# Reshaping a minibinder against aspartate racemase

A tyrosine on one helix of aspartate racemase from Pseudomonadota lay at the heart of this binding site, offering both a ring to pack against and a hydroxyl for hydrogen bonding. An 81-residue helical minibinder was modelled around it.

Target sequence: MRRVGLIGGLSWESTRLYYDAINKTVAARLGGAHSAPLIVDSLNFAPIAQAQIEGRWDDAGAEVVEAAIRLNRAGVDAIAIGSNTMHKCAESVRDAVSVPLIHIVDPLTEALQRDGKSRPLLLATRFTMEQDYIRAPLAGAGITASIPDEADRAAIHQVIYDELIRGVVTEASRDKFLQVIATGRDAGADSVILGCTEIGLLINAENSPLPVYDTMALHSGAIADFILYGT

Starting binder: QPEETLEDFLNAMEIAMYFAARGIDWSEIPEFYEQMEKYFERFGLEEEFDELLELVLTDEGTSFLNDLYTRISRNPEEFEQ

Computed backbone of the complex, before any changes:
């Protein structure tokens, strides 16, 4: 098995989900008492969140690059960034280390291409839907992601923060998300990307009018695949 | 003083909502409070900031920030200078 370095603490709640998903995948495939060889560099989120709020992206990125350098020095075989937002510094990480970066968009792109999907609808927090760090790499691979219109982006964002982050699941909010997905399908979308883990509380492969691609699940799966197979 | 952008303000509001959803009162974090105050002052929302401070960990506070986020996203030119 290979060893992966995970840059975590961005936040620690998401790092816990990565750790759980990766270990469960390794245990399911190898059985017995097998677990994932991981080094987790768990950053202090407070100063990084403050840098983000102040727009000091170079300072936030430097913390992530330093974690990558520590992990590379520790002898990991690959590095992953356990934060969607901090993939803004992915190229700086690549430049600073001698091992591959398992980027969150790479397994997403591979899954979409393998399944013949080229026009996904992206559902996420508003900041994620409106920024380029997911859509631009997809476009470079020939995948044109769309986002809902402004009113639907606002409605989705509101449900995430008022309800889903707090564990509140309602049929009215599920119906709203299903309507947004159906509208995207009618406009030409061939799939839906879940860019926020909490959306999975409402939407899954069984109820969605479009095939579902969960970013955190795909990223965690790619990390586990690298641990198991080196690919 | 550094000029704050609407995009940075939208990001800061999302972080504030994230903290509140996790039970973290961002108004008790001095540097976070100061930066949020700068954004509200920069965009002429001082009275809204005073109201928000009474609501930070409540559902009403989350709704307040989400509504403000929507207003800015729909009409950014009303907030630009």
């Amino acid at each position: 098995m290979r060893r992966v370095g995970l840059i975590g603490g961005l936040s620690w709640e998401s790092t816990r989900l990565y750790y759980d998903a990766i270990n469960k995948t390794v245990a399911a495939r190898l059985g017995g008492a097998h677990s994932a060889p991981l080094i987790v560099d768990s950053l202090n989120f407070a100063p990084i969140a403050q840098a983000q709020i102040e727009g000091r992206w170079d300072d936030a990125g430097a913390e992530v690059v330093e974690a990558a350098i520590r992990l590379n020095r520790a002898g990991v075989d690959a590095i992953a960034i356990g934060s969607n937002t901090m993939h803004k510094c992915a190229e700086s990480v690549r430049d600073a280390v001698s091992v591959p970066l398992i980027h969150i968009v790479d397994p997403l792109t591979e899954a979409l291409q393998r399944d013949g999907k080229s026009r996904p609808l992206l559902l996420a927090t508003r900041f994620t839907m409106e920024q380029d760090y997911i859509r631009a790499p997809l476009a470079g691979a020939g995948i044109t992601a769309s986002i809902p219109d402004e009113a639907d982006r606002a409605a989705i964002h509101q449900v995430i923060y008022d309800e889903l982050i707090r564990g509140v699941v309602t049929e009215a909010s599920r119906d709203k998300f299903l309507q947004v997905i159906a509208t995207g399908r009618d406009a030409g979308a061939d799939s839906v990307i879940l860019g926020c883990t909490e959306i999975g509380l409402l939407i899954n492969a069984e109820n969605s009018p479009l095939p579902v691609y969960d970013t955190m699940a795909l990223h965690s799966g790619a990390i586990a695949d690298f641990i198991l197979y080196g690919t | 003083q550094p000029e704050e952008t609407l995009e940075d303000f939208l990001n800061a509001m999302e972080i504030a909502m994230y903290f509140a959803a996790r039970g973290i009162d961002w108004s008790e974090i001095p540097e976070f409070y100061e930066q949020m105050e700068k954004y509200f002052e920069r965009f002429g929302l001082e009275e809204e900031f005073d109201e928000l401070l009474e609501l930070v960990l409540t559902d009403e506070g989350t709704s307040f920030l989400n509504d403000l986020y929507t207003r800015i996203s729909r009409n950014p030119e009303e907030f630009e200078q």

All structures and effects on binding described here came from computational prediction, not from experiments. Each round made substitutions in the best design so far, called the reference.

## The binder's tail and contact helices

Round 1 made F79->Y in the binder's tail, where the phenylalanine had no lasting contact with the target. The variant was predicted to bind less avidly than the reference. It could not be placed reliably on the target, and the contacts did not explain why.

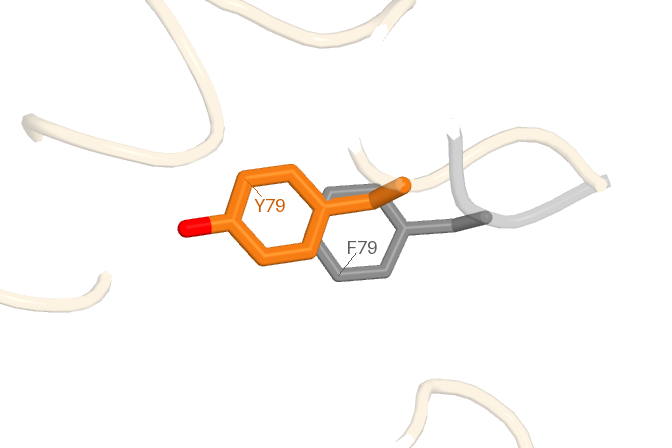
F79->Y, with the old side chain gray and the new one orange; target residues, blue in close-ups, were too distant to draw. In every panel, a dashed line is a polar contact in that particular model; the text follows the consensus of the predictions, so the two can differ.

Round 2 combined R22->L, E31->S, Q35->H and Y69->R. Binder R22 had formed salt bridges with target E13 and E198, while E31 had touched target Q50, Q35 target I53 and E54, and Y69 target R126 and F127. With these substitutions, the modelled association deteriorated sharply, leaving no dependable binding geometry. Losing the salt bridges and putting a positive charge beside target R126 were both plausible causes.

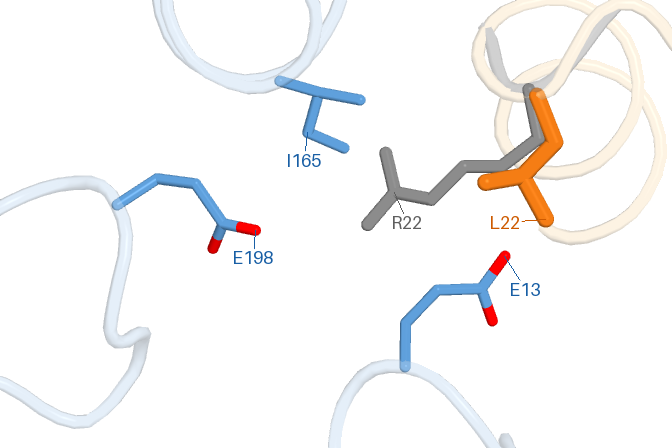
R22->L, overlaid on the earlier pose, with target E13, I165 and E198.

Round 3 tried F19->Y on binder helix 1, where the ring rested against target F45 and A49. The prediction put it ahead, and it became the reference. Tyrosine kept both contacts. Elsewhere, binder N11 gained packing with target W57, while a few interactions disappeared, including the salt bridge to target E198. These shifts offered no clear reason for the gain.

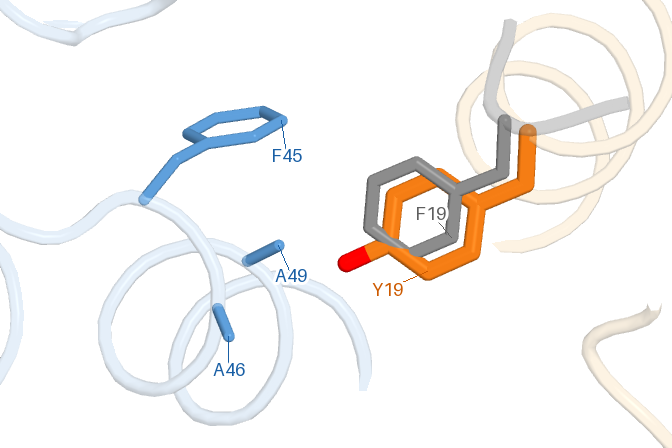
F19->Y beside target F45, A46 and A49.

Round 4 paired I15->V with Y69->E. The isoleucine had touched target Q52 and I53; the tyrosine had leaned on target R126 and hydrogen-bonded to the F127 backbone. The variant was expected to bind about as well as the reference and was not kept. Valine reached only I53, while glutamate formed a salt bridge with R126, so a favorable charge pair may have offset reduced packing.

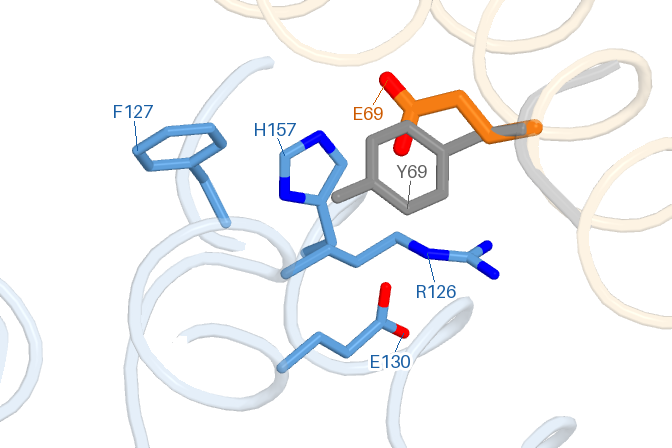
Y69->E with target R126, F127, E130 and H157.

## Around target W57 and D162

Round 5 introduced N11->Q, M17->Q, R74->E and E80->L. Binder N11 had contacted target W57 and F127, M17 had lain against target H157 and Y161, and R74 had paired with target E150; E80 had no steady partner. The predicted association weakened, and no trustworthy pose emerged. Turning a salt bridge into two neighboring negative charges could have been responsible, although R74->E was never tried alone.

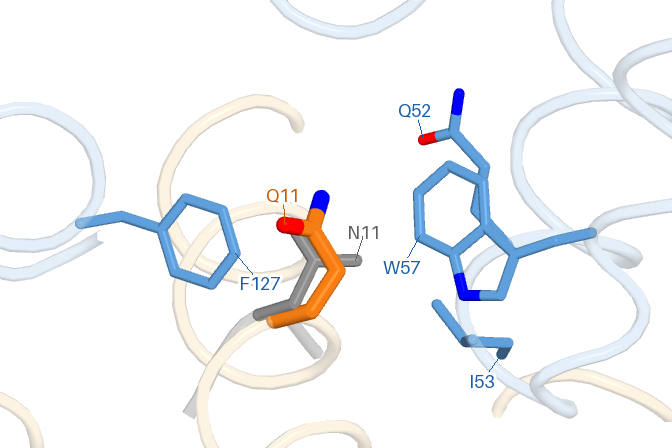
N11->Q among target Q52, I53, W57 and F127.

Round 6 made D8->N and E37->R. The aspartate had touched target G55 and hydrogen-bonded to W57, whereas the glutamate had no persistent contact. The pair came out ahead in the prediction and was carried forward. Binder N8 only grazed target Q52, I53, G55 and W57, and R37 found no partner. Contacts did not account for the result, though a less negative binder may have suited a site rich in acidic residues.

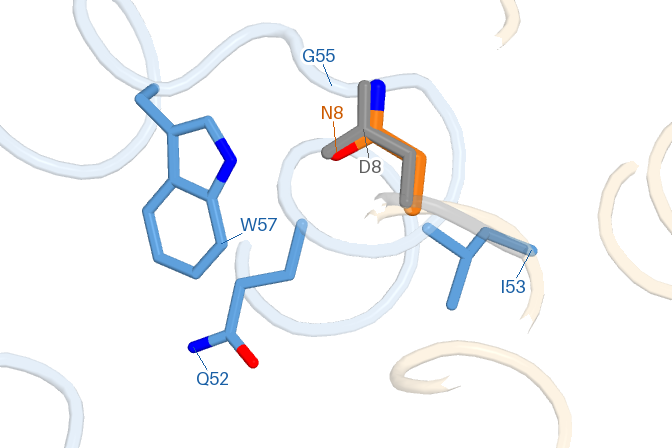
D8->N near target Q52, I53, G55 and W57.

Round 7 changed binder helix 4 with T62->I and Y69->R. The threonine had hydrogen-bonded to target D162, and the tyrosine had engaged target R126 and F127. This variant was predicted to bind far less avidly than the reference, and its placement was uncertain. Repulsion from R126 was a reasonable suspect, since binder position 69 had accepted glutamate in round 4.

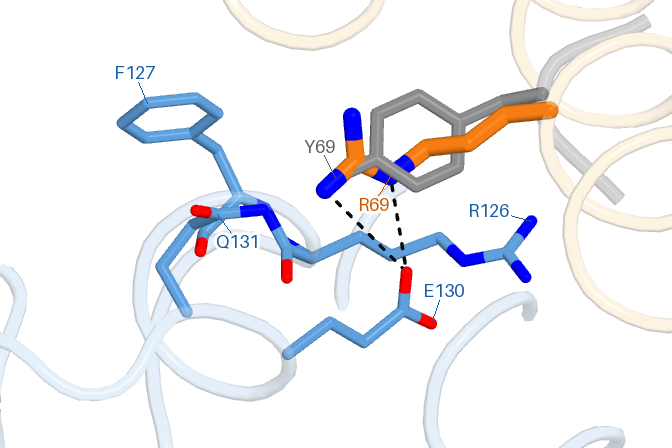
Y69->R with target R126, F127, E130 and Q131.

Round 8 combined N11->F, E31->A, D59->S and T62->I. Binder N11 had touched target F127, E31 target Q50, and T62 target D162. Binder D59 had formed a salt bridge with target R166 but also sat near the negative D162. The computed association improved, and all four substitutions entered the reference.

Binder F11 now nestled among target Q52, W57, T85 and F127. A31 kept the hydrogen bond to target Q50, which used the binder's backbone. S59 hydrogen-bonded to target D162, and I62 packed against target Y161 and D162, while target R166 found the backbone of binder A20 and L57. Filling an aromatic pocket and relieving charge repulsion probably helped, but no single substitution could be credited.

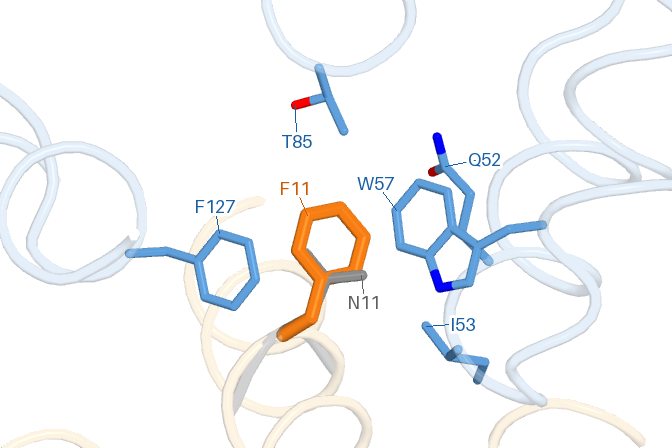
N11->F among target Q52, I53, W57, T85 and F127.

## The surfaces near target I165, Q50 and G55

Round 9 made A21->L, A31->L, F32->N and I62->T. Binder A21 had sat against target Y161 and I165, and I62 against target Y161 and D162. The backbones of binder A31 and F32 had bonded to target Q50, with the F32 ring on target I53. The prediction left the variant far behind the reference, without a credible pose. Leucine may have crowded the space at position 21, or the polar replacements may have removed useful hydrophobic packing.

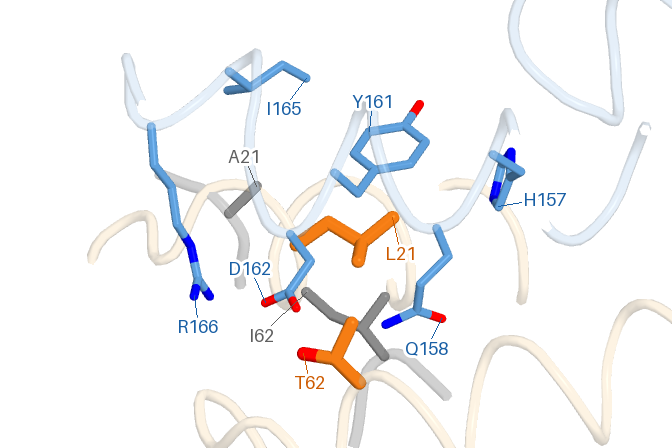
A21->L and I62->T, overlaid on the earlier pose, with target H157, Q158, Y161, D162, I165 and R166.

Round 10 tried N8->Y, replacing an asparagine that by then hydrogen-bonded to target W57. The variant was expected to bind less avidly than the reference. Tyrosine lay against target G55 and W57 without that bond, and binder L57 lost its backbone bond to target R166. The added packing apparently did not repay these losses.

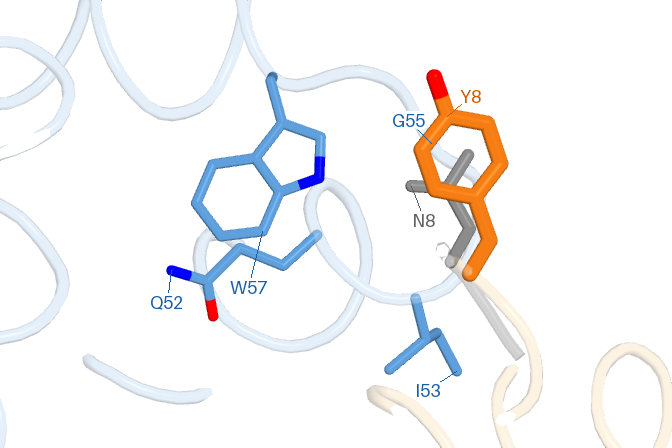
N8->Y near target Q52, I53, G55 and W57.

Round 11 replaced the same partner of target W57 through N8->M. The modelled association deteriorated. Methionine touched only target G55, and binder E14 lost its packing against target T125. Together, the two rounds suggested that a small polar side chain suited position 8 better than a bulky one.

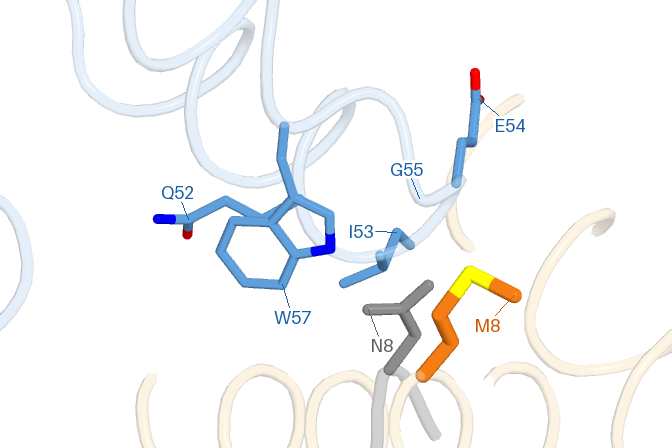
N8->M with target Q52, I53, E54, G55 and W57.

## Around target Y161 and R126

Round 12 paired Y18->D with Q35->Y. The tyrosine had hydrogen-bonded to target S11 and E13 and packed against F45 and Y161; the glutamine had rested on target I53 and E54. The variant fell far behind the reference in the prediction and had no reliable placement. Aspartate likely removed hydrophobic contact while bringing a negative charge near target E13, though the new ring at binder position 35 may also have interfered.

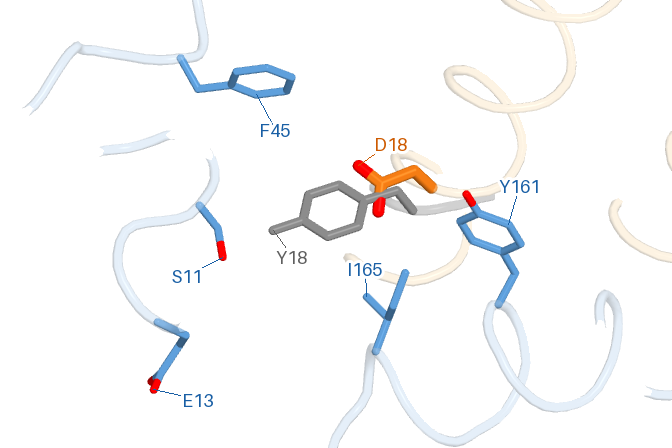
Y18->D with target S11, E13, F45, Y161 and I165.

Round 13 made E14->K and M17->I. Both old residues had touched target H157 and Y161, and the glutamate had also hydrogen-bonded to target T125 and the F127 backbone. The predicted association deteriorated greatly, with no convincing complex. Lysine cannot accept hydrogen bonds as glutamate does, which offered one explanation; a poor fit for the branched isoleucine was another.

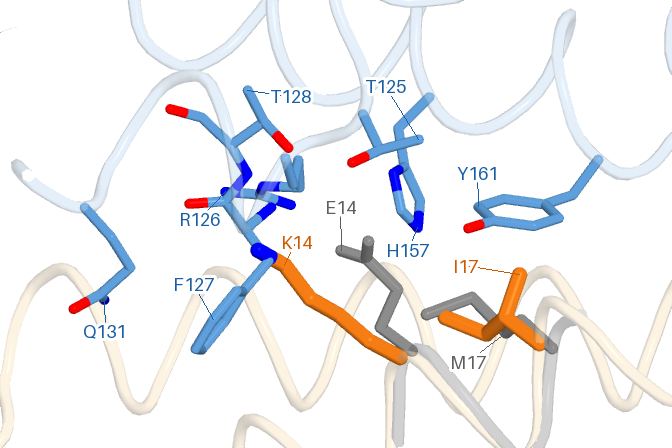
E14->K and M17->I, overlaid on the earlier pose, with target T125, R126, F127, T128, Q131, H157 and Y161.

Round 14 combined M17->Q and Y18->L. The methionine had contacted target H157 and Y161, and the tyrosine target S11, E13, F45 and Y161. The variant was computed to bind more avidly and became the reference. Glutamine preserved the packing and added a hydrogen bond to H157. Leucine gave up the bonds to S11 and E13 but still met F45 and Y161, suggesting, alongside round 12, that hydrophobic contact mattered more there. Binder Y69 also moved its hydrogen bond from target F127 to E130. Neither substitution was isolated, and M17->Q had also been part of the losing set in round 5.

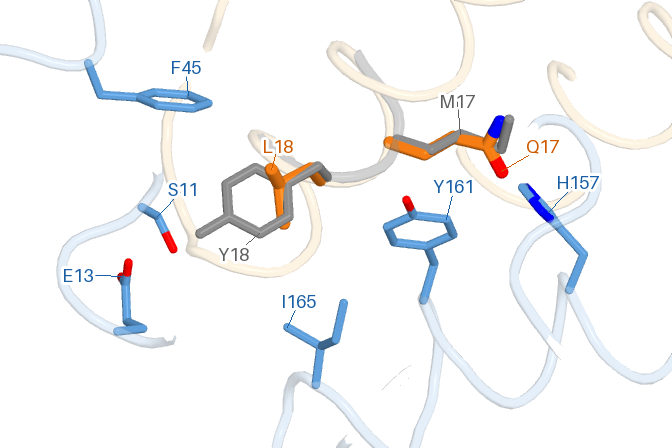
Y18->L and M17->Q with target S11, E13, F45, H157, Y161 and I165.

Round 15 made A31->E and Y69->R. The alanine had contacted target Q50, while the tyrosine had lain against target R126 and bonded to E130. The prediction placed this variant far behind the reference, with its pose unresolved. Because earlier references had carried glutamate at position 31, suspicion again fell on arginine facing target R126.

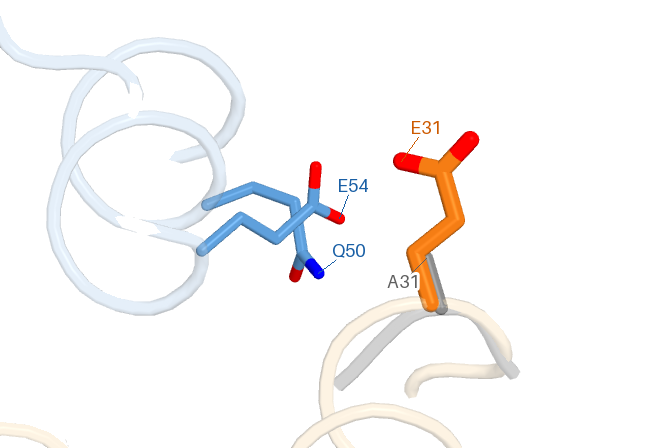
A31->E, overlaid on the earlier pose, with target Q50 and E54.

## The whole interface

The best design came from round 14 and was predicted to bind far better than the start, with a confidently modelled interface. It carried D8->N, N11->F, M17->Q, Y18->L, F19->Y, E31->A, E37->R, D59->S and T62->I.

Final binder: QPEETLENFLFAMEIAQLYAARGIDWSEIPAFYEQMRKYFERFGLEEEFDELLELVLTSEGISFLNDLYTRISRNPEEFEQ

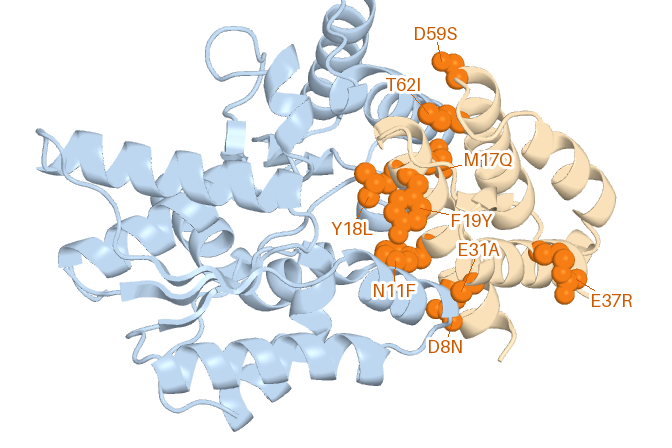
The final complex, with the target pale blue, the binder pale orange and side chains that differ from the start as orange spheres.

The predictions favored a binder whose helix 1 carried much of the interface: aromatic F11 between target W57 and F127, hydrophobic L18 against target F45 and Y161, Y19 on target F45, and small A21 beside target I165. Polar residues accompanied this packing, with E14 bonding to target T125 and the nearby backbone, Q17 to target H157, and R22 pairing with target E13.

Binder helix 2 supplied backbone bonds to target Q50 and the F32 ring for target I53. On helix 4, the favored design had neutral S59 and hydrophobic I62 near target D162, Y69 against target R126, and positive R74 opposite target E150.

The predictions disfavored bulky residues at binder position 8 and, for unclear reasons, tyrosine at 79. Arginine at 69 was the most consistent warning from the combined substitutions, which also argued, more tentatively, against reversing the charge at 14 or 74, removing it at 22, or placing an acid at 18.